The target is a bacterial bacteriocin-protection protein of the YdeI/OmpD-associated family: MIATDKFEKIEIESSEDLRNWLTQNYLNTNSFWLITFKKSELKYVSRWDVLDELLCFGWIDGIRRKLDDKRTMQLISRRKVEHWAKSYKERVEKLIDEDKMHESGLKSIADSKLNGMWNFMDDVDNLIIPKDLKMALMQKTEAFDFFNTINDSSKRFVLRWLKIAKTEKTRQKRINQLVELSAKGEKLKGS

The starting design is a 64-residue minibinder: MSELKKKILKFAKLMGIPEEDLAFFAEDDDYTEDDAMDYLKSIKRVASEFLTEEEIKEGWREVQ

In silico complex, binder last:
């Protein structure tokens, strides 16, 4: 059982409150429940304002939970070694242009570029068919044609599924499965 | 509910995340693929405070 109730709670009434807390706490390696007021309340803080402050300091948002009728809470922590969503990259680029980034947020981006996570999903995000998949699909003409007809969401799901394979053996198994399904005109389950 | 979302919820339950922590994600029908992947990363982050990297990898593999 993962005991998420053990995490400390912090409550804010503005994005400035969050920035002040992060200024004092950005090096803390613990996870925290960030409590915010819902949109119906005067003290409302949007999740986008929260995200922008977190990104400024190299932190990241996480799972959300209802606290009560007026408040929600969201898990926040330092970003770990993990890939970047395209929208998050776009947000930090804007924050850099606006000169809002704290040095710890800039370091987080630099570290992600060095460890490979900044660009890790670029090919998936751009729907680039990797050479090994393309070659395998082209072994069966109907498989390649079918794959090119599925929508972008289904393509991205497949490409991501292949990208996260940890071994070449697993990757080849997944490619073979996809080719067989595509030759039958079937999408990968869940795509 | 998409198959990706179903797999993520199944994974979170397998990792032992309380159902009350998952209700917000489970009820949200307007999520994007990026939102779903962000939830998966968030689940892995919190799980890493309690489980080894190998246990987390095995859990995700199990729900595929």
């Amino acid at each position: 059982m993962i005991a998420t109730d053990k995490f400390e709670k912090i409550e804010i009434e503005s994005s400035e409150d969050l920035r002040n807390w992060l200024t004092q706490n950005y090096l803390n390696t613990n996870s925290f429940w960030l409590i915010t007021f819902k949109k119906s309340e005067l003290k409302y803080v949007s999740r986008w304002d929260v995200l922008d402050e977190l990104l400024c300091f190299g932190w990241i948002d996480g799972i959300r939970r209802k606290l009560d009728d007026k408040r929600t809470m969201q898990l926040i922590s330092r970003r770990k070694v993990e890939h970047w969503a395209k929208s998050y990259k776009e947000r930090v680029e804007k924050l850099i242009d606006e000169d809002k980034m704290h040095e710890s947020g800039l370091k987080s981006i630099a570290d992600s570029k060095l460890n490979g996570m900044w660009n890790f999903m670029d090919d998936v995000d751009n729907l680039i068919i990797p050479k090994d998949l393309k070659m395998a699909l082209m072994q069966k003409t109907e498989a390649f044609d079918f794959f090119n007809t599925i929508n972008d969401s289904s393509k991205r799901f497949v490409l991501r599924w292949l990208k996260i394979a940890k071994t070449e053996k697993t990757r080849q198994k997944r490619i073979n499965q996809l080719v067989e399904l595509s030759a039958k005109g079937e999408k990968l389950k869940g795509s | 509910m998409s198959e990706l979302k179903k797999k993520i919820l199944k994974f979170a339950k397998l990792m032992g995340i309380p159902e009350e922590d998952l209700a917000f994600f489970a009820e949200d029908d307007d999520y994007t693929e990026d939102d779903a992947m962000d939830y998966l990363k968030s689940i892995k982050r919190v799980a890493s405070e309690f489980l080894t990297e190998e246990e987390i990898k095995e859990g995700w593999r199990e729900v595929q």

The site spans the target's N-terminal segment (M1 to F7), the stretch from I60 to K66, the region from K80 to Y88, and a helix bearing F157 and R160. The binder meets it mainly with helices 2 and 3 and the loop before helix 2. All structures and outcomes here are computed predictions, with no measurements behind them. Each round makes swaps in the working design, the best binder so far.

Round 1. Does E49K damage the interface?

Result: Yes, predicted binding suffers. The binder's E49, on helix 3, rests against target F7 and hydrogen-bonds to target S31. Lysine may be unable to replace that bond, though the variant cannot be placed reliably enough to tell. E49 stays.

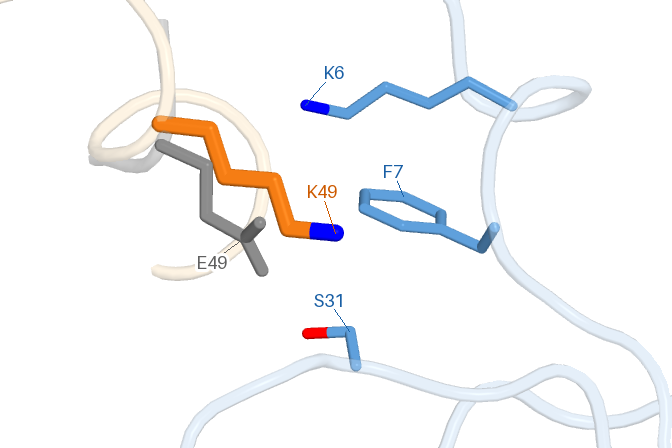
E49K overlaid on the earlier pose, with the old side chain gray, the new one orange, and target K6, F7 and S31 blue. Here and below, any dashes link polar atoms that lie close in one sampled model; the description keeps to bonds found in a majority of the models.

Round 2. How does E20L+D34K+F50L change affinity?

Result: It is predicted to lower it sharply, and the swaps are dropped. In the binder, E20 forms a salt bridge with target R65, D34 grazes target R160, and F50 nestles among target I2, A3, K6 and F7. No dependable pose emerges for the variant. A lost bridge, new charge repulsion or a missing ring could each be responsible.

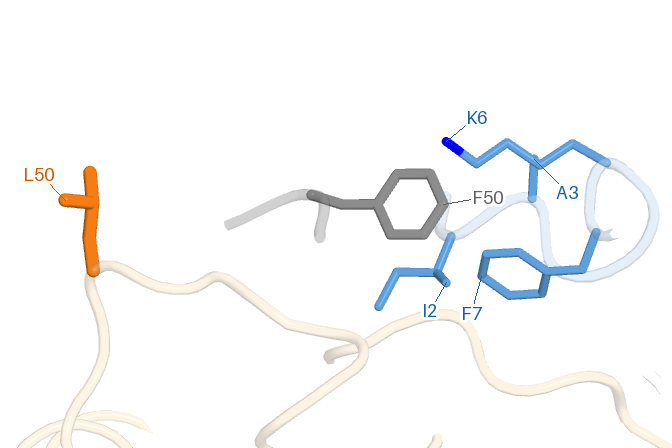
F50L overlaid on the earlier pose, beside target I2, A3, K6 and F7.

Round 3. If built, would the L4I variant beat the working design?

Result: Probably not; they are predicted to be even. Either side chain on helix 1 lies against target F157, which suggests some tolerance for shape. The binder's S42 loses its hydrogen bond to the backbone of target I63 at no evident cost. L4 stays.

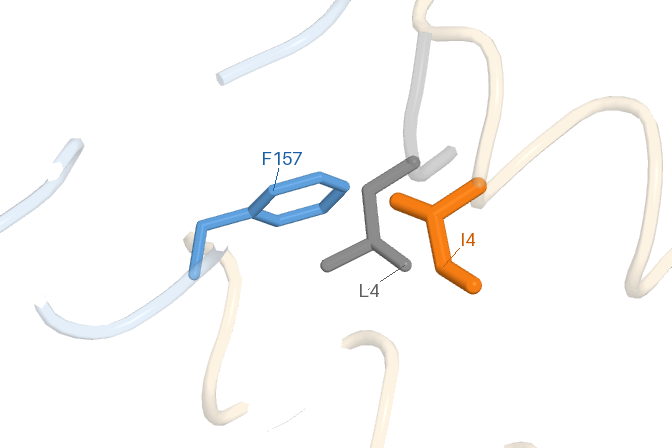
L4I next to target F157.

Round 4. How does G16Q+E49Q+F50Y stack up against the working design?

Result: Far behind it in predicted binding, so it is set aside. The binder's loop residue G16 shares a backbone hydrogen bond with target I2, while its E49 and F50 both touch target F7. The variant's placement is uncertain. A less flexible loop, a lost charge or a hydroxyl in a largely nonpolar patch might all contribute.

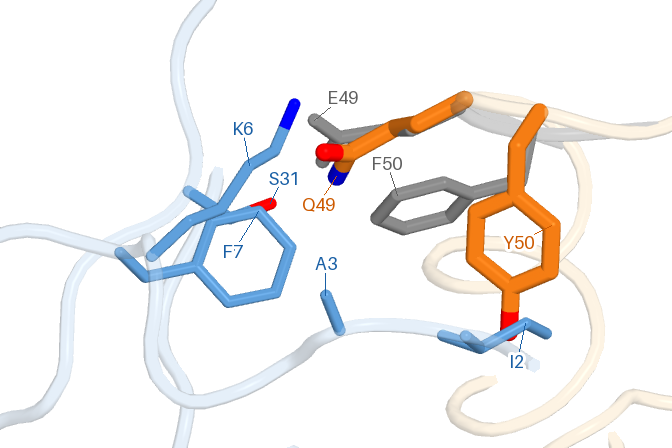
F50Y and E49Q overlaid on the earlier pose, with target I2, A3, K6, F7 and S31.

Round 5. Does F50S harm the interface?

Result: Yes, modelled binding suffers badly, and no convincing pose remains. Small, polar serine probably cannot cover target I2, A3, K6 and F7 as the ring does. This single swap shows that the binder's F50 matters in its own right, and it is retained.

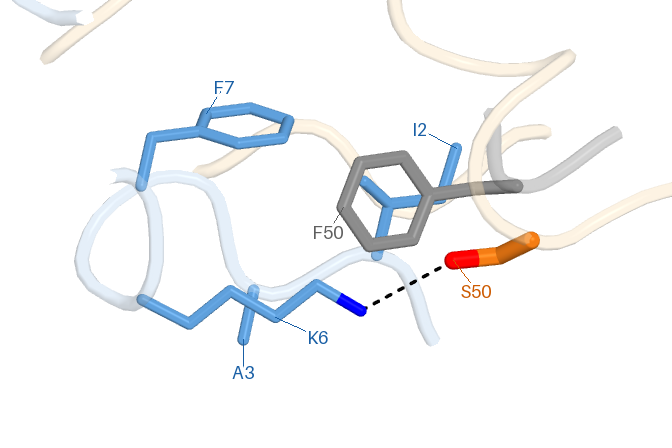
F50S among target I2, A3, K6 and F7.

Round 6. What does F24L do to affinity?

Result: Predicted affinity is about unchanged. On helix 2, leucine lies along target R64 and R65 as phenylalanine does, so an aromatic ring seems unnecessary here. The binder's S42 again loses its bond to target I63. The working design keeps F24.

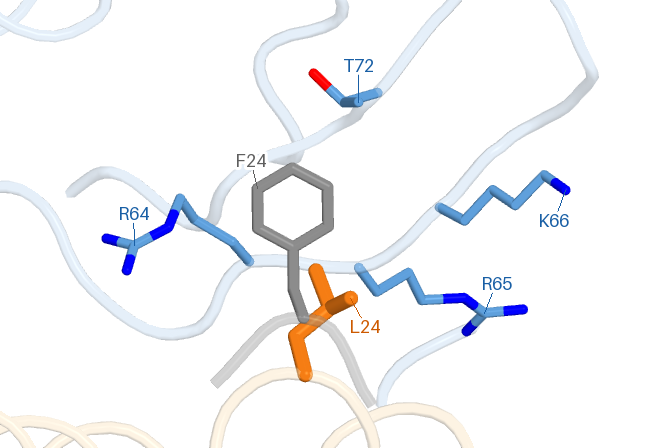
F24L with target R64, R65, K66 and T72.

Round 7. Would an R45E variant outdo the working design?

Result: Probably not; it is expected to fall far short. The binder's R45, on helix 3, contacts target I60, K80 and E82, hydrogen-bonds to the backbone of target D61, and forms a salt bridge with target E82. Glutamate cannot donate that hydrogen bond and would presumably repel the target's acid. The variant lacks a reliable pose and is discarded.

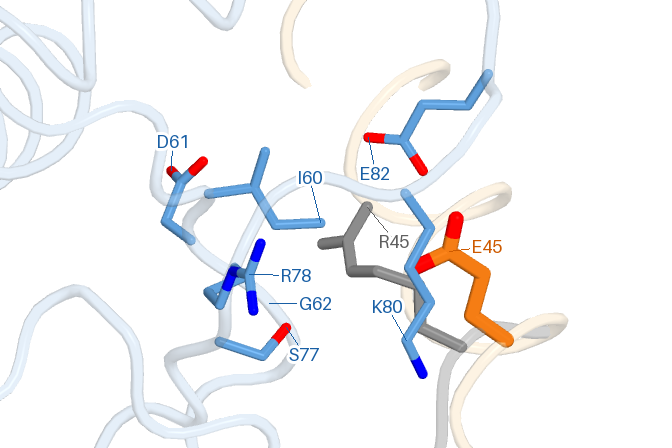
R45E near target I60, D61, K80 and E82.

Round 8. How does F24I compare with the working design?

Result: Ahead of it in predicted binding, and the swap is carried forward. Isoleucine keeps the contacts with target R64 and R65. Elsewhere, binder W60 meets target K166, and binder G16 loses its bond to target I2. Since leucine is merely level, branching near the backbone may help, but the local contacts do not explain the gain.

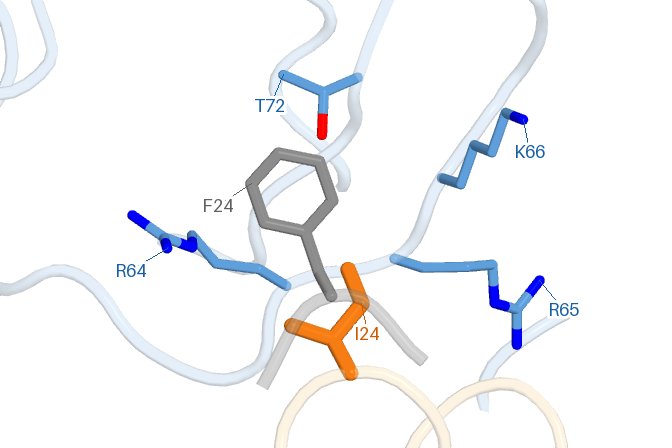
F24I with target R64, R65, K66 and T72.

Round 9. Does E33R damage the interface?

Result: Yes, computed binding suffers severely. The binder's E33, on helix 3, leans on target F157 and R160 and forms a salt bridge with the latter. Arginine would bring like charges together and add bulk, which may be why no trustworthy pose appears. E33 stays.

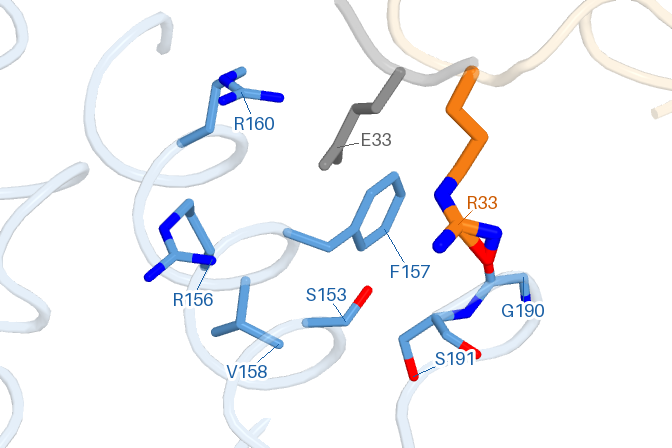
E33R near target S153, R156, F157 and R160.

Round 10. How does G16V change affinity?

Result: Predicted affinity drops steeply, and G16 stays. This binder glycine now only brushes target M1 and I2, so its contacts say little about why the variant has no clear placement. The loop may need a backbone shape that glycine adopts easily, or may lack room for a side chain.

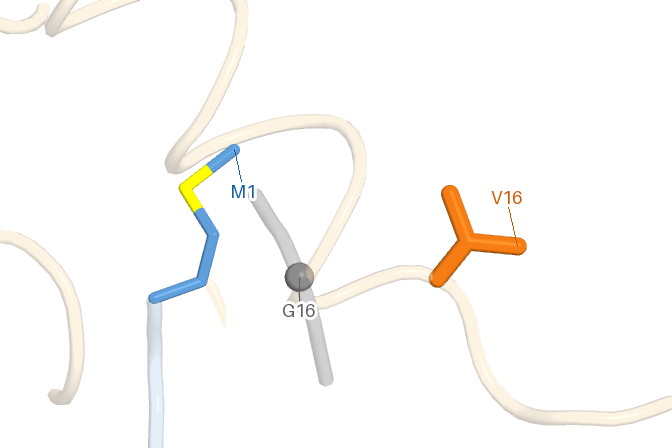
G16V overlaid on the earlier pose, beside target M1.

Round 11. If built, would the A47L variant beat the working design?

Result: Most likely yes, according to the prediction, and it becomes the working design. Alanine on helix 3 scarcely reaches target I2, whereas leucine settles against it, plausibly burying more nonpolar surface. Binder G16 regains its bond to target I2, and binder I43 meets target I63. Meanwhile, binder S42 loses its bond to target I63, and binder V46 leaves target F7.

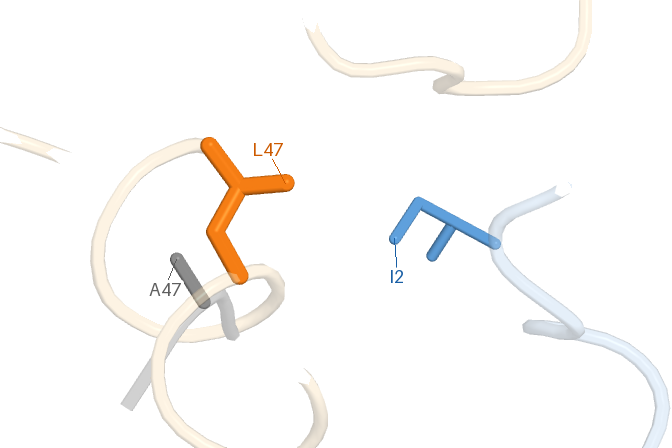
A47L next to target I2.

Round 12. How does L47K stack up against the working design?

Result: Far behind it in modelled binding, with no credible pose. A charged side chain replaces the leucine resting on target I2. The order of leucine, then alanine, then lysine suggests that this spot rewards hydrophobic bulk rather than length alone. L47 stays.

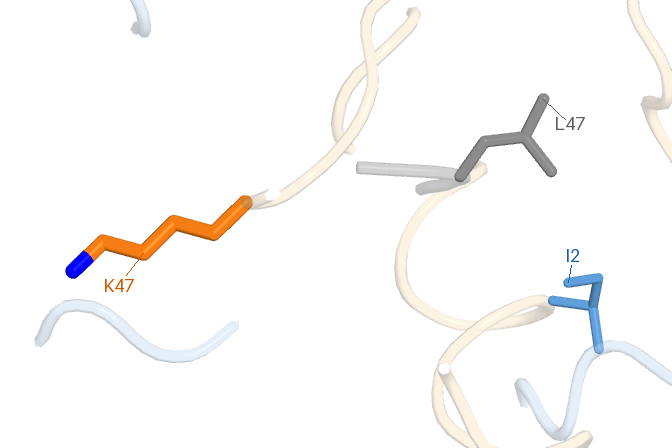
L47K overlaid on the earlier pose, beside target I2.

Round 13. Does D34E+D38I+K41Q harm the interface?

Result: No, it is predicted to benefit binding, and all three helix 3 swaps are kept. The binder's D34 has a salt bridge with target R160. The longer E34 instead touches target A85 and hydrogen-bonds to target S87 and the backbone of target K86 and S87. Where binder D38 only skims target A85 and Y88, nonpolar I38 sits against both.

The binder's Q41 preserves lysine's packing and backbone bond with target H83 and adds hydrogen bonds to target E82 and H83, as suits an amide that can both donate and accept. Binder V46 gains contact with target F7 and L75, while binder R45 stops packing against target E82 but keeps the salt bridge. No one swap can be given the credit.

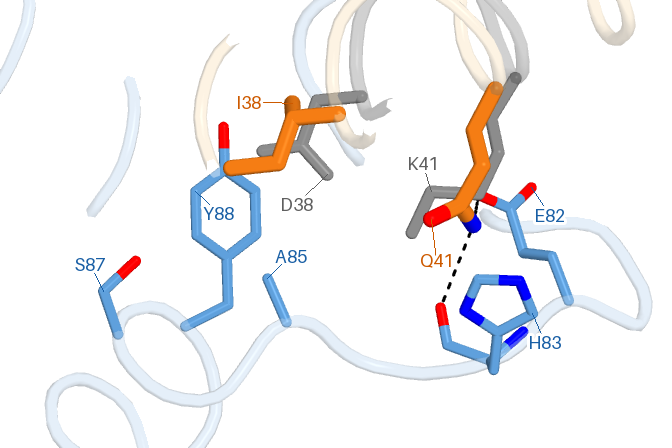
K41Q and D38I with target E82, H83, A85, S87 and Y88.

Round 14. What does I17G+P18V+R45D do to affinity?

Result: It is expected to lower it greatly, and the variant, which cannot be placed with confidence, is dropped. In the binder's loop, I17 touches target I2, and P18 touches target M1 and I2, so replacing them may loosen that grip. R45D puts an acid near target E82, echoing round 7, but the effects cannot be separated.

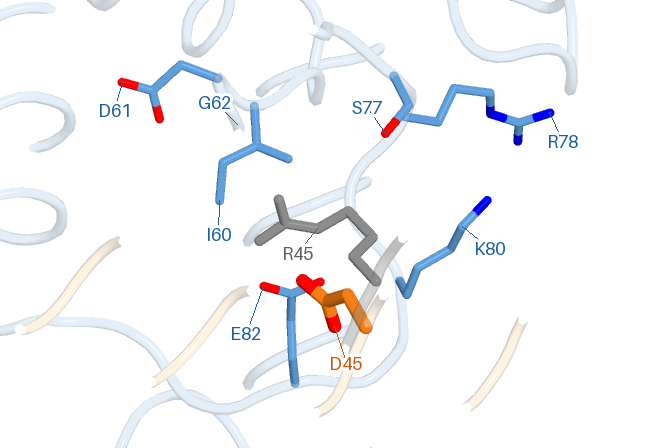
R45D overlaid on the earlier pose, near target I60, D61, K80 and E82.

Round 15. Would an E33D+S42A+I43V variant outdo the working design?

Result: Probably not; predicted binding is about even, and the swaps are not adopted. Binder D33 still touches target F157 but loses target R160, salt bridge included. Binder A42 meets target G62 as serine does. Binder V43 hardly reaches target I63, which binder V46 now contacts, and the binder's I17 and L51 leave target I2. The salt bridge looks dispensable in this combination, so round 9 may mainly reflect arginine's charge or size.

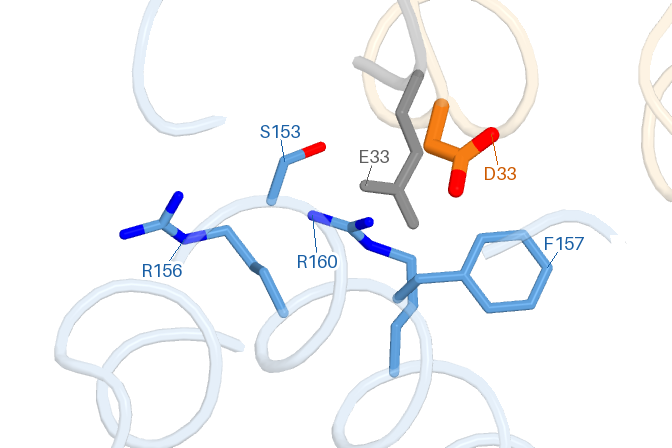
E33D near target S153, R156, F157 and R160.

The best design overall comes from round 13 and carries F24I+D34E+D38I+K41Q+A47L. It has a confidently modelled interface and is predicted to bind far better than the start.

Its sequence is: MSELKKKILKFAKLMGIPEEDLAIFAEDDDYTEEDAMIYLQSIKRVLSEFLTEEEIKEGWREVQ

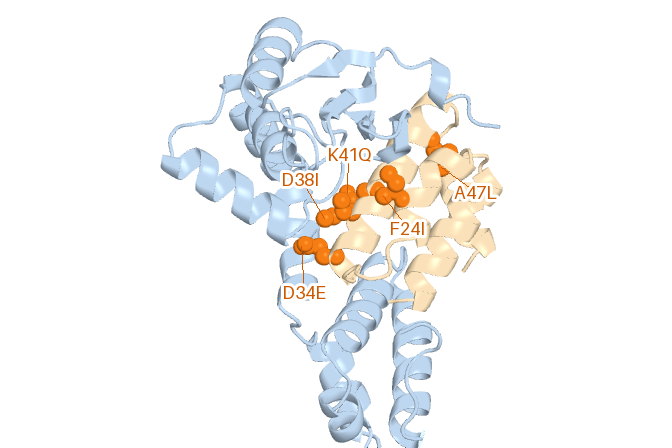
The final complex, with the target pale blue, the binder pale orange, and side chains that differ from the start as orange spheres.

Against this target, the predictions favor hydrophobic cover for the N-terminal segment, with phenylalanine at binder position 50 and leucine at 47. They favor arginine at 45, facing target D61 and E82, glutamate at 49 near target S31, glycine at 16 in the loop, and isoleucine at 24 against target R64 and R65. Along target E82 to Y88, they favor the binder's E34, I38 and Q41 as a set, a nonpolar side chain flanked by hydrogen-bonding ones. Either acid appears acceptable at binder position 33, and positions 4, 42 and 43 tolerate the conservative swaps tried.

The predictions argue against an acid at binder position 45, a positive charge at 33, 47 or 49, a small polar residue at 50, and valine at 16.